The target is an ABM domain-containing protein from an Actinomycetes bacterium.

Target sequence: MTYAYVQDVAAGWEAYERVAAALGEETPDGLIVHAAGPTGGGFRIVEVWESEASWERFREERLRPAVRAVAGDAPAQEPVFESLAVKHVIRA

Starting minibinder sequence: SVSDYPLDVEGAREIAKEMRENPPTEEEIREALRYARELAKKVTSPEEKNEVFYFELFLEYLLGQVQQ

Co-folded model of the target and the binder:
């Protein structure tokens, strides 16, 4: 089942960039869309995954180590997280 | 003490709030990490799993700080 979510993080764009650098350039297995950008209150990430399981594998295998690697500069902040019940996907 | 809280996301929120307000000892942080590991096995929704994920990261950060 396609899985999607939106996250809002109350931190500067440079915090996103540090984690992105730690993650590296390899596209995660199962990622369909990743879009991110600054907002008035921090930054927002929008993601669509082939399945919740593929997102969970990425989170445990790649995201957790990456956030740990940069955490010495700041504590991990819980984002405001909203999942989406995906009913329809159109891909270019 | 983590024993004062039910094993659910509301309990995790209260533990985190207490630790922000009152600097914990290393032993208290390790106890909370055990609690978080058990909670991670119990939660089923994506929102709860994400919340526990960030709770674990918060505790690991605190552990690094007290070990300096």
């Amino acid at each position: 089942m396609t899985y999607a979510y939106v996250q809002d993080v109350a931190a500067g764009w440079e915090a996103y960039e540090r984690v992105a650098a730690a993650l590296g350039e390899e596209t995660p297995d199962g990622l369909i869309v990743h879009a991110a950008g600054p907002t008035g209150g921090g930054f927002r990430i929008v993601e669509v995954w082939e399945s919740e399981a593929s997102w969970e594998r990425f989170r445990e295998e790649r995201l957790r180590p990456a956030v740990r690697a940069v955490a010495g500069d700041a504590p991990a902040q819980e984002p405001v997280f909203e999942s989406l019940a995906v009913k329809h996907v159109i891909r270019a | 003490s983590v024993s004062d809280y039910p094993l659910d996301v509301e309990g995790a929120r209260e533990i985190a709030k207490e630790m922000r307000e009152n600097p914990p000892t290393e032993e208290e942080i390790r106890e909370a990490l055990r609690y978080a590991r058990e909670l991670a096995k119990k939660v089923t929704s994506p929102e709860e799993k994400n919340e526990v994920f960030y709770f674990e990261l918060f505790l690991e950060y605190l552990l690094g700080q007290v070990q300096q």

All structures and binding effects described here are computed predictions, not experimental measurements.

The first candidate changes the binder's N to E at position 50. Computationally, it binds far less favorably than the starting sequence, which remains the working design. N50, in helix 3, rests against target F81, whereas the variant has no reliable placement on the target. A longer, negatively charged side chain may be hard to accommodate beside that aromatic ring.

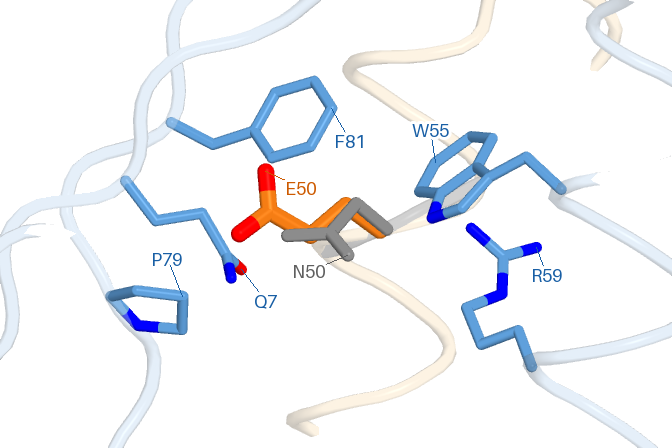
N to E at position 50, overlaid on the earlier pose, with the old side chain gray, the new one orange and target Q7, W55, R59, P79 and F81 blue. The close-ups each come from a single predicted structure, whose polar contacts are dashed; a bond that most other predictions lack is treated as absent in the text.

Against the target, the variant with P to L at position 46 is predicted to perform worse than the working design. In helix 3, leucine keeps proline's contact with target Y3 and reaches target E52, while binder N50 gains target W55. However, binder E47 loses its hydrogen bonds to target S83, suggesting that the larger residue disturbs its neighbor's fit.

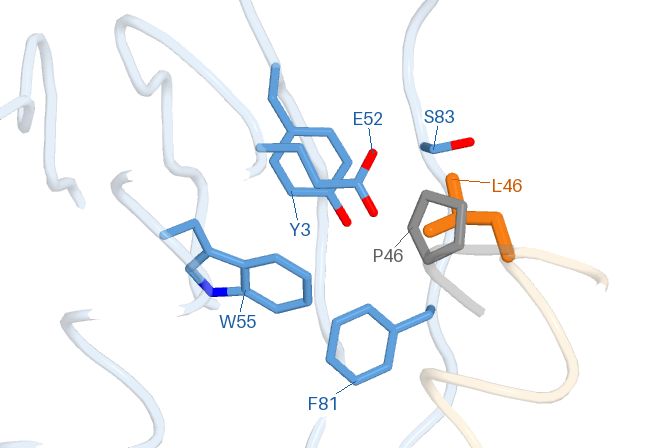
P to L at position 46, with target Y3, E52, W55, F81 and S83.

Given E to Y at both positions 51 and 60, predicted binding drops sharply. In the working design, binder E51 lies near the like-charged target E78, and binder E60 forms a salt bridge with target R68. The variant cannot be placed with confidence. Losing the bridge may outweigh any relief of repulsion, but the effects of these helix 3 edits cannot be separated.

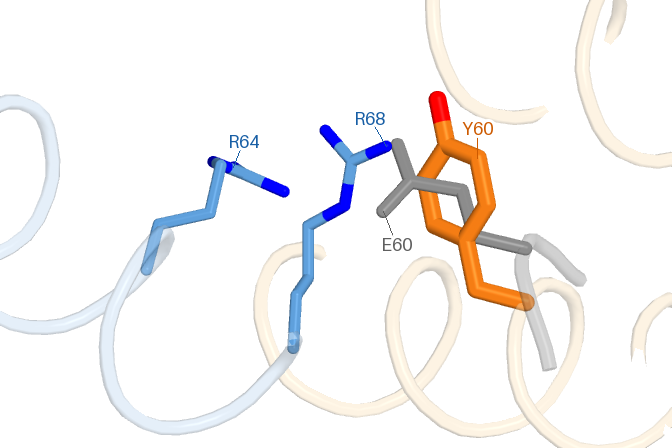
E to Y at position 60, with target R64 and R68.

The candidate with E to D at position 47 is expected to associate less readily than the working design. Aspartate preserves the hydrogen bonds to target S83, but its packing moves from target F81 to S83. Elsewhere, binder N50 and Y54 gain contacts, while binder Y61 loses target P75. Keeping the S83 bonds is apparently not enough to preserve the fit.

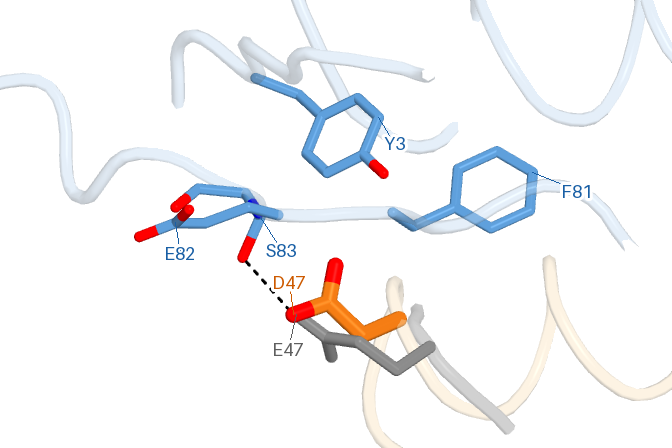
E to D at position 47, with target Y3, F81, E82 and S83.

The next candidate combines P to H at position 46 with K to R at position 49, and its computed binding is far less favorable than the working design's. Beforehand, P46 touches target Y3 and K49 forms salt bridges with target E52 and E56; afterward, no dependable arrangement emerges. Arginine retains the positive charge, so altered shape at either position is a plausible cause.

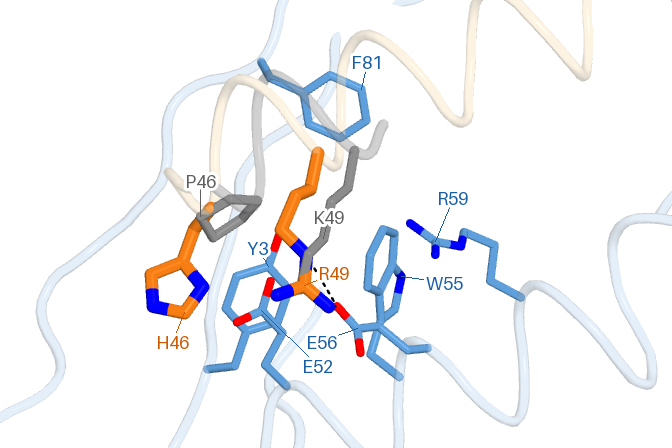
P to H at position 46 and K to R at position 49, with target Y3, E52, W55 and E56.

A variant pairing K to R at position 49 with F to N at position 53 performs far worse in the model than the working design. F53, in helix 3, lies against target R59, E60, L63 and R64. The variant's binding mode is unresolved. Small, polar asparagine probably covers this patch poorly, although the arginine may also contribute.

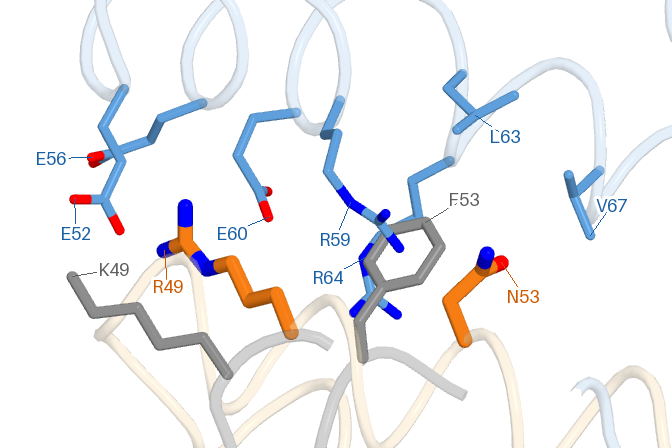
F to N at position 53 and K to R at position 49, with target E52, E56, R59, L63 and R64.

With Y to T at position 54 and L to M at position 57, modelled binding falls steeply. Along helix 3, Y54 ordinarily meets target A76, E78 and P79, and L57 meets target V67. No trustworthy complex is obtained for the variant. Threonine lacks the ring's reach and is less suited to a helix, but either edit could be responsible.

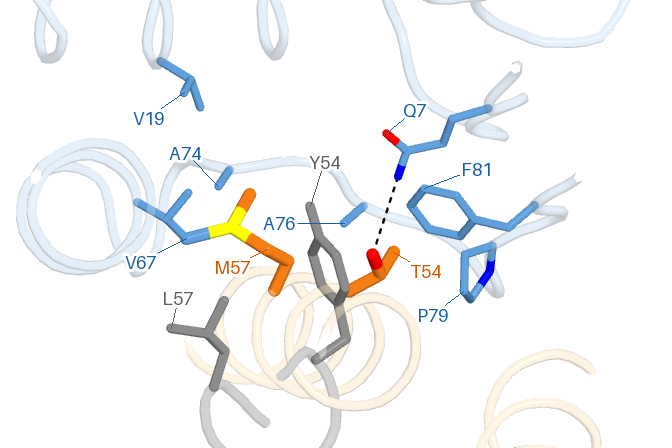
Y to T at position 54 and L to M at position 57, with target V67, A74, A76 and P79.

The variant with Y to K at position 61 is predicted to associate less readily than the working design. Late in helix 3, tyrosine sits against A74 and P75 of a target loop. Lysine instead contacts target G72 and D73 and hydrogen bonds to the G72 backbone. That bond seemingly does not compensate for the lost nonpolar contact.

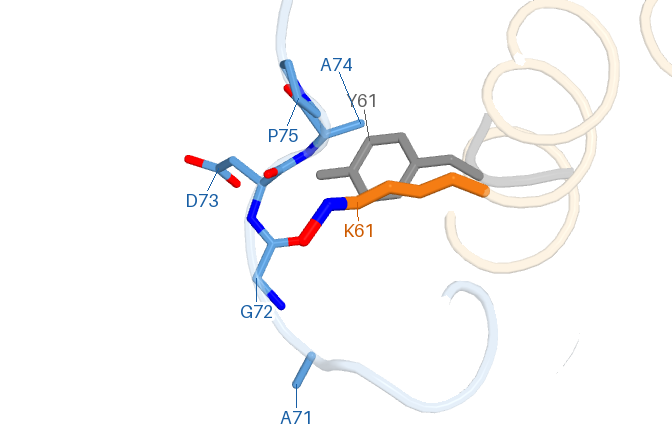
Y to K at position 61, with target G72, D73, A74 and P75.

Computationally, the binder carrying E to Y at position 56 binds much less favorably than the working design. This helix 3 glutamate forms a salt bridge with target R64, which neutral tyrosine cannot reproduce, and the variant's position on the target is uncertain. The charge pair therefore appears important, though added bulk could also interfere.

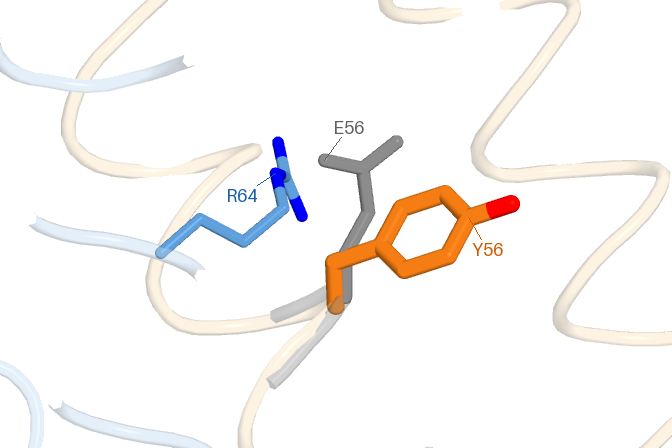
E to Y at position 56, overlaid on the earlier pose, with target R64.

Against the target, the candidate with N to D at position 50 and L to T at position 57 is predicted to perform far worse than the working design. The original residues contact target F81 and V67, respectively, and the variant finds no convincing fit. Both a charge beside the ring and a smaller, more polar partner for the valine could be costly.

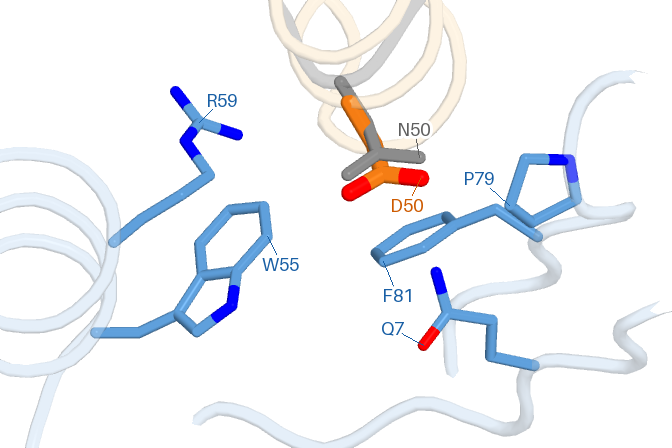
N to D at position 50, with target Q7, W55, R59, P79 and F81.

Given E to A at position 47 and Y to W at position 61, predicted binding rises, and this candidate becomes the working design. A47 keeps contact with target F81 but gives up the hydrogen bonds to target S83. W61 retains target A74 and P75, adds D73 and hydrogen bonds to the G72 backbone. Binder N50 also gains target W55. Tryptophan seems to combine tyrosine's ring packing with the backbone bond seen for lysine, although neither edit can be credited alone.

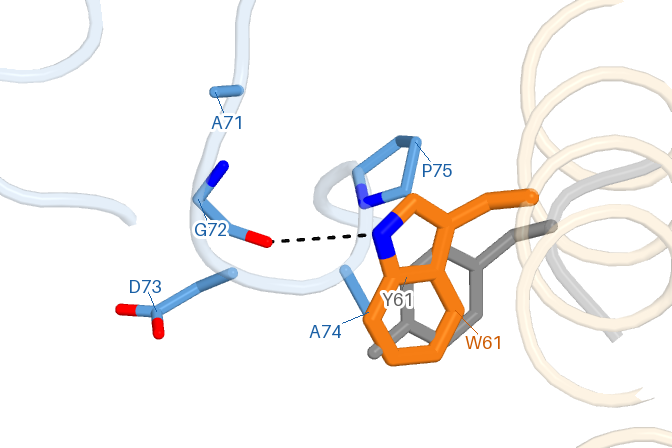
Y to W at position 61, with target G72, D73, A74 and P75.

The variant with F to Y at position 53 and Y to T at position 54 is expected to associate far less readily than the new working design. There, F53 contacts target R59, L63 and R64, while Y54 touches target P79 and hydrogen bonds to target Q7. The variant's contacts cannot be reliably assigned. Burying a hydroxyl at 53, removing the ring at 54, or both may account for the decline.

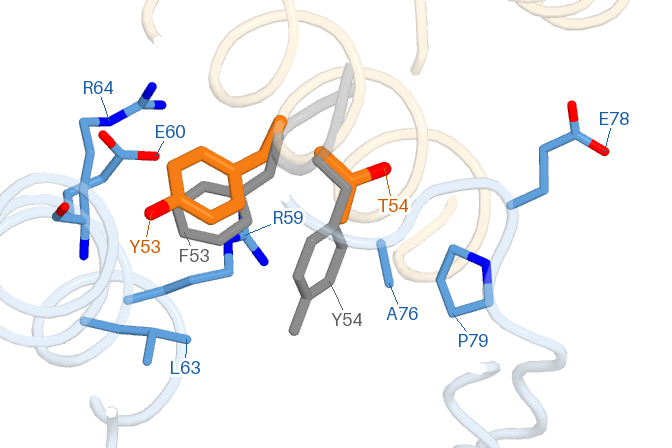
F to Y at position 53 and Y to T at position 54, overlaid on the earlier pose, with target R59, L63, R64 and P79.

With E to T at position 56 and L to Y at position 57, computed binding is far less favorable than the working design's. Binder E56 pairs with target R64, and L57 nestles among target R64, V67 and P75. The edits remove that charge and enlarge its neighbor, and no well-defined complex results. Either change might disrupt this shared site.

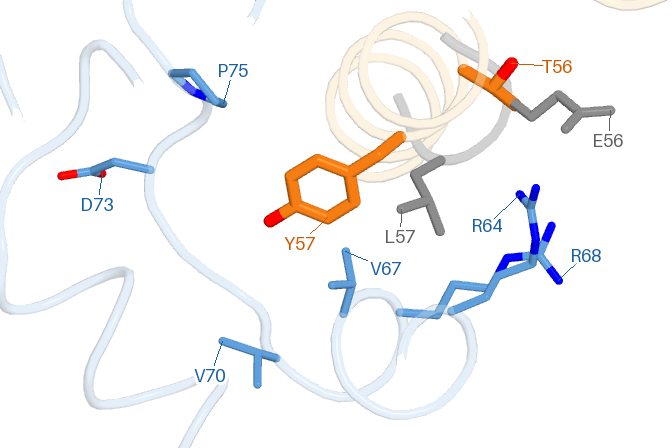
L to Y at position 57 and E to T at position 56, with target R64, V67, R68 and P75.

Against the target, the variant with E to D at position 51 is predicted to perform far worse than the working design. E51 only grazes target E78. D51 contacts target F81 and hydrogen bonds to the target S83 backbone as the binder shifts, bringing binder R20 against target E78 and binder E60 against target R64. These contacts probably reflect a poorer overall placement, but they do not explain why so small an edit moves the binder.

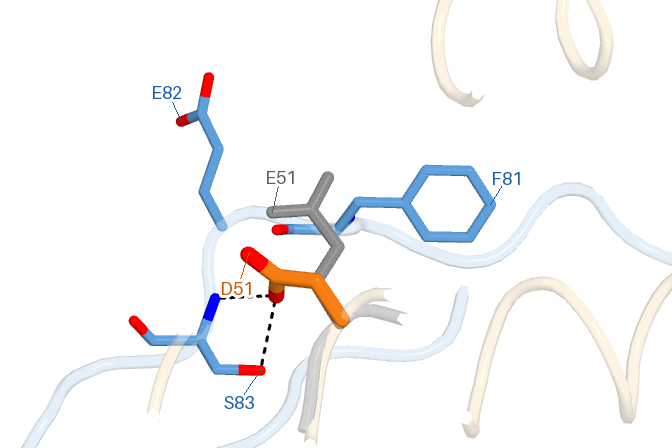
E to D at position 51, with the earlier binder overlaid on the new pose beside target F81, E82 and S83.

Given F to E at position 53, modelled binding drops heavily. The ring's contacts with target R59, L63 and R64 give way to an uncertain binding mode. Although the arginines might seem to invite an acid, the result suggests that this position needs nonpolar contact with the leucine and the arginines' hydrocarbon stems.

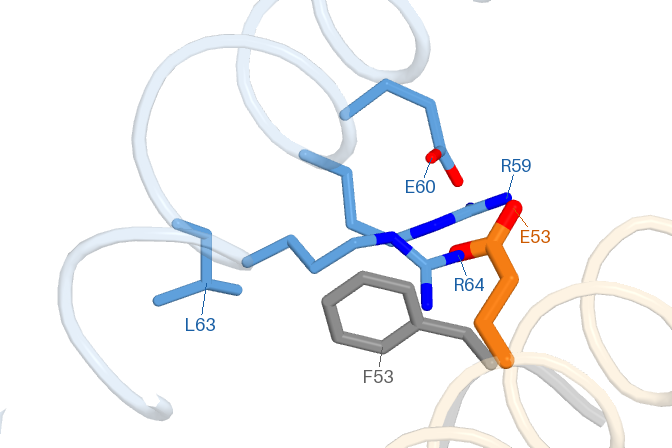
F to E at position 53, overlaid on the earlier pose, with target R59, E60, L63 and R64.

The candidate with T to S at position 25 is predicted to associate more readily than the working design, and the edit is carried forward. This position lies in a binder loop, where neither residue makes persistent contact with the target. The contacts do not explain the gain.

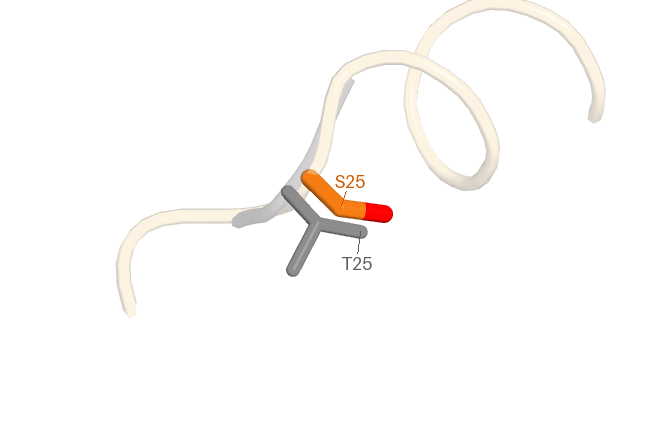
T to S at position 25, with no target residue close enough to be drawn.

Computationally, the binder carrying N to L at position 50 binds far less favorably than the working design. N50 now hydrogen bonds to target Q7 and lies against target W55 and F81. Leucine keeps the aromatic contacts and adds target Y5, but the Q7 bond disappears, as does the bond from binder W61 to target G72. Together with the acidic replacements, this suggests a site suited to a compact, neutral, polar side chain.

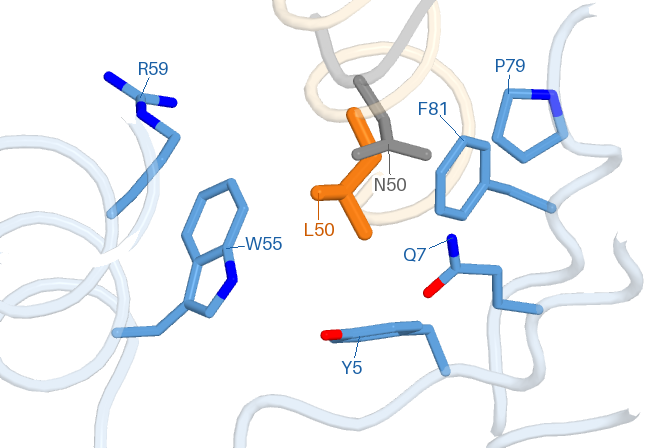
N to L at position 50, with target Y5, Q7, W55 and F81.

Against the target, the variant with F to M at position 53 and Q to K at position 65 is predicted to perform better than the working design, which it replaces. M53 preserves the contacts with target R59, L63 and R64, while position 65, in helix 3, has no lasting target contact before or after. Binder K49 gains packing against target E56, and binder Y54 against target A76 and E78. Target R64 loses its contact with binder L57 and its salt bridge with binder E60. Flexible, nonpolar methionine may let the helix settle differently, but a contribution from lysine cannot be excluded.

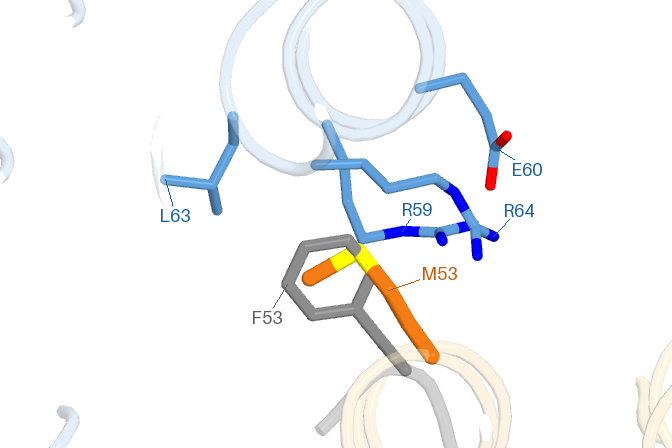
F to M at position 53, with target R59, E60, L63 and R64.

Given P to R at position 46, predicted binding drops sharply. In the working design, P46 sits against target Y3, E52, W55 and F81. Arginine retains the aromatic neighbors and adds target Y5, but loses target E52. As with leucine and histidine, a larger residue may fit this cluster less well than compact, rigid proline.

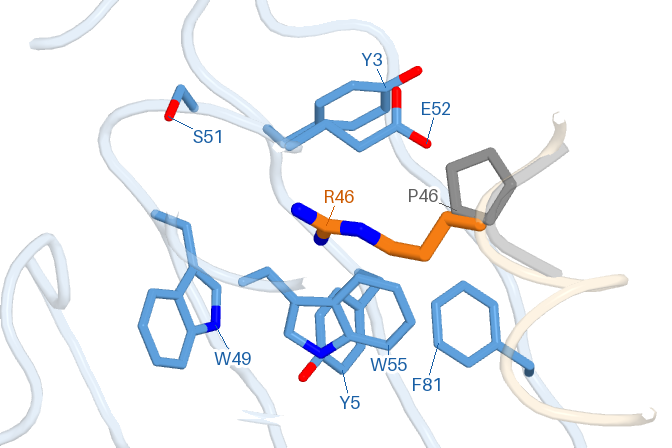
P to R at position 46, with target Y3, Y5, E52, W55 and F81.

The best design overall carries T to S at position 25, E to A at position 47, F to M at position 53, Y to W at position 61 and Q to K at position 65. Its predicted binding is far better than that of the starting sequence, and its interface is modelled with confidence.

Final sequence: SVSDYPLDVEGAREIAKEMRENPPSEEEIREALRYARELAKKVTSPAEKNEVMYFELFLEWLLGKVQQ

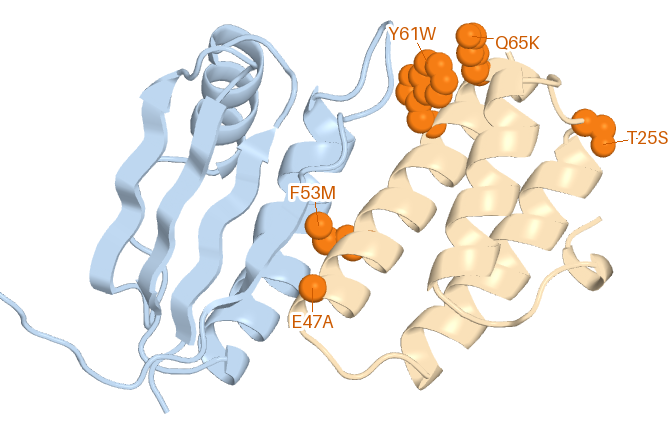
The whole final complex, with the target pale blue, the binder pale orange and side chains that differ from the start as orange spheres.

For this target, the predictions favor an interface carried by binder helix 3. Near target Y3, W55 and F81, they favor compact binder residues: proline at 46 and neutral, polar asparagine at 50, with alanine acceptable at 47. The middle of the helix calls for nonpolar surface, with methionine or phenylalanine at 53 against target R59, L63 and R64. Tyrosine at 54 covers target A76 through P79 and leucine at 57 meets target V67, although these positions are tested only in paired edits. At 61, the preference appears to be an aromatic ring against target A74 and P75, ideally one that also donates a hydrogen bond to the G72 backbone. Complementary charges complete the interface: binder K49 with target E56, binder E56 with target R64, and binder E60 with target R68. Of these, only the pairing with R64 is probed by a single edit.

The predictions argue against larger residues at binder position 46, acids or leucine at 50, strongly polar side chains at 53, loss of the acid at 56 and lysine at 61. They also disfavor shortening glutamate to aspartate at 47 or 51, so even a conservative edit that adds contacts can be a poor match for this surface.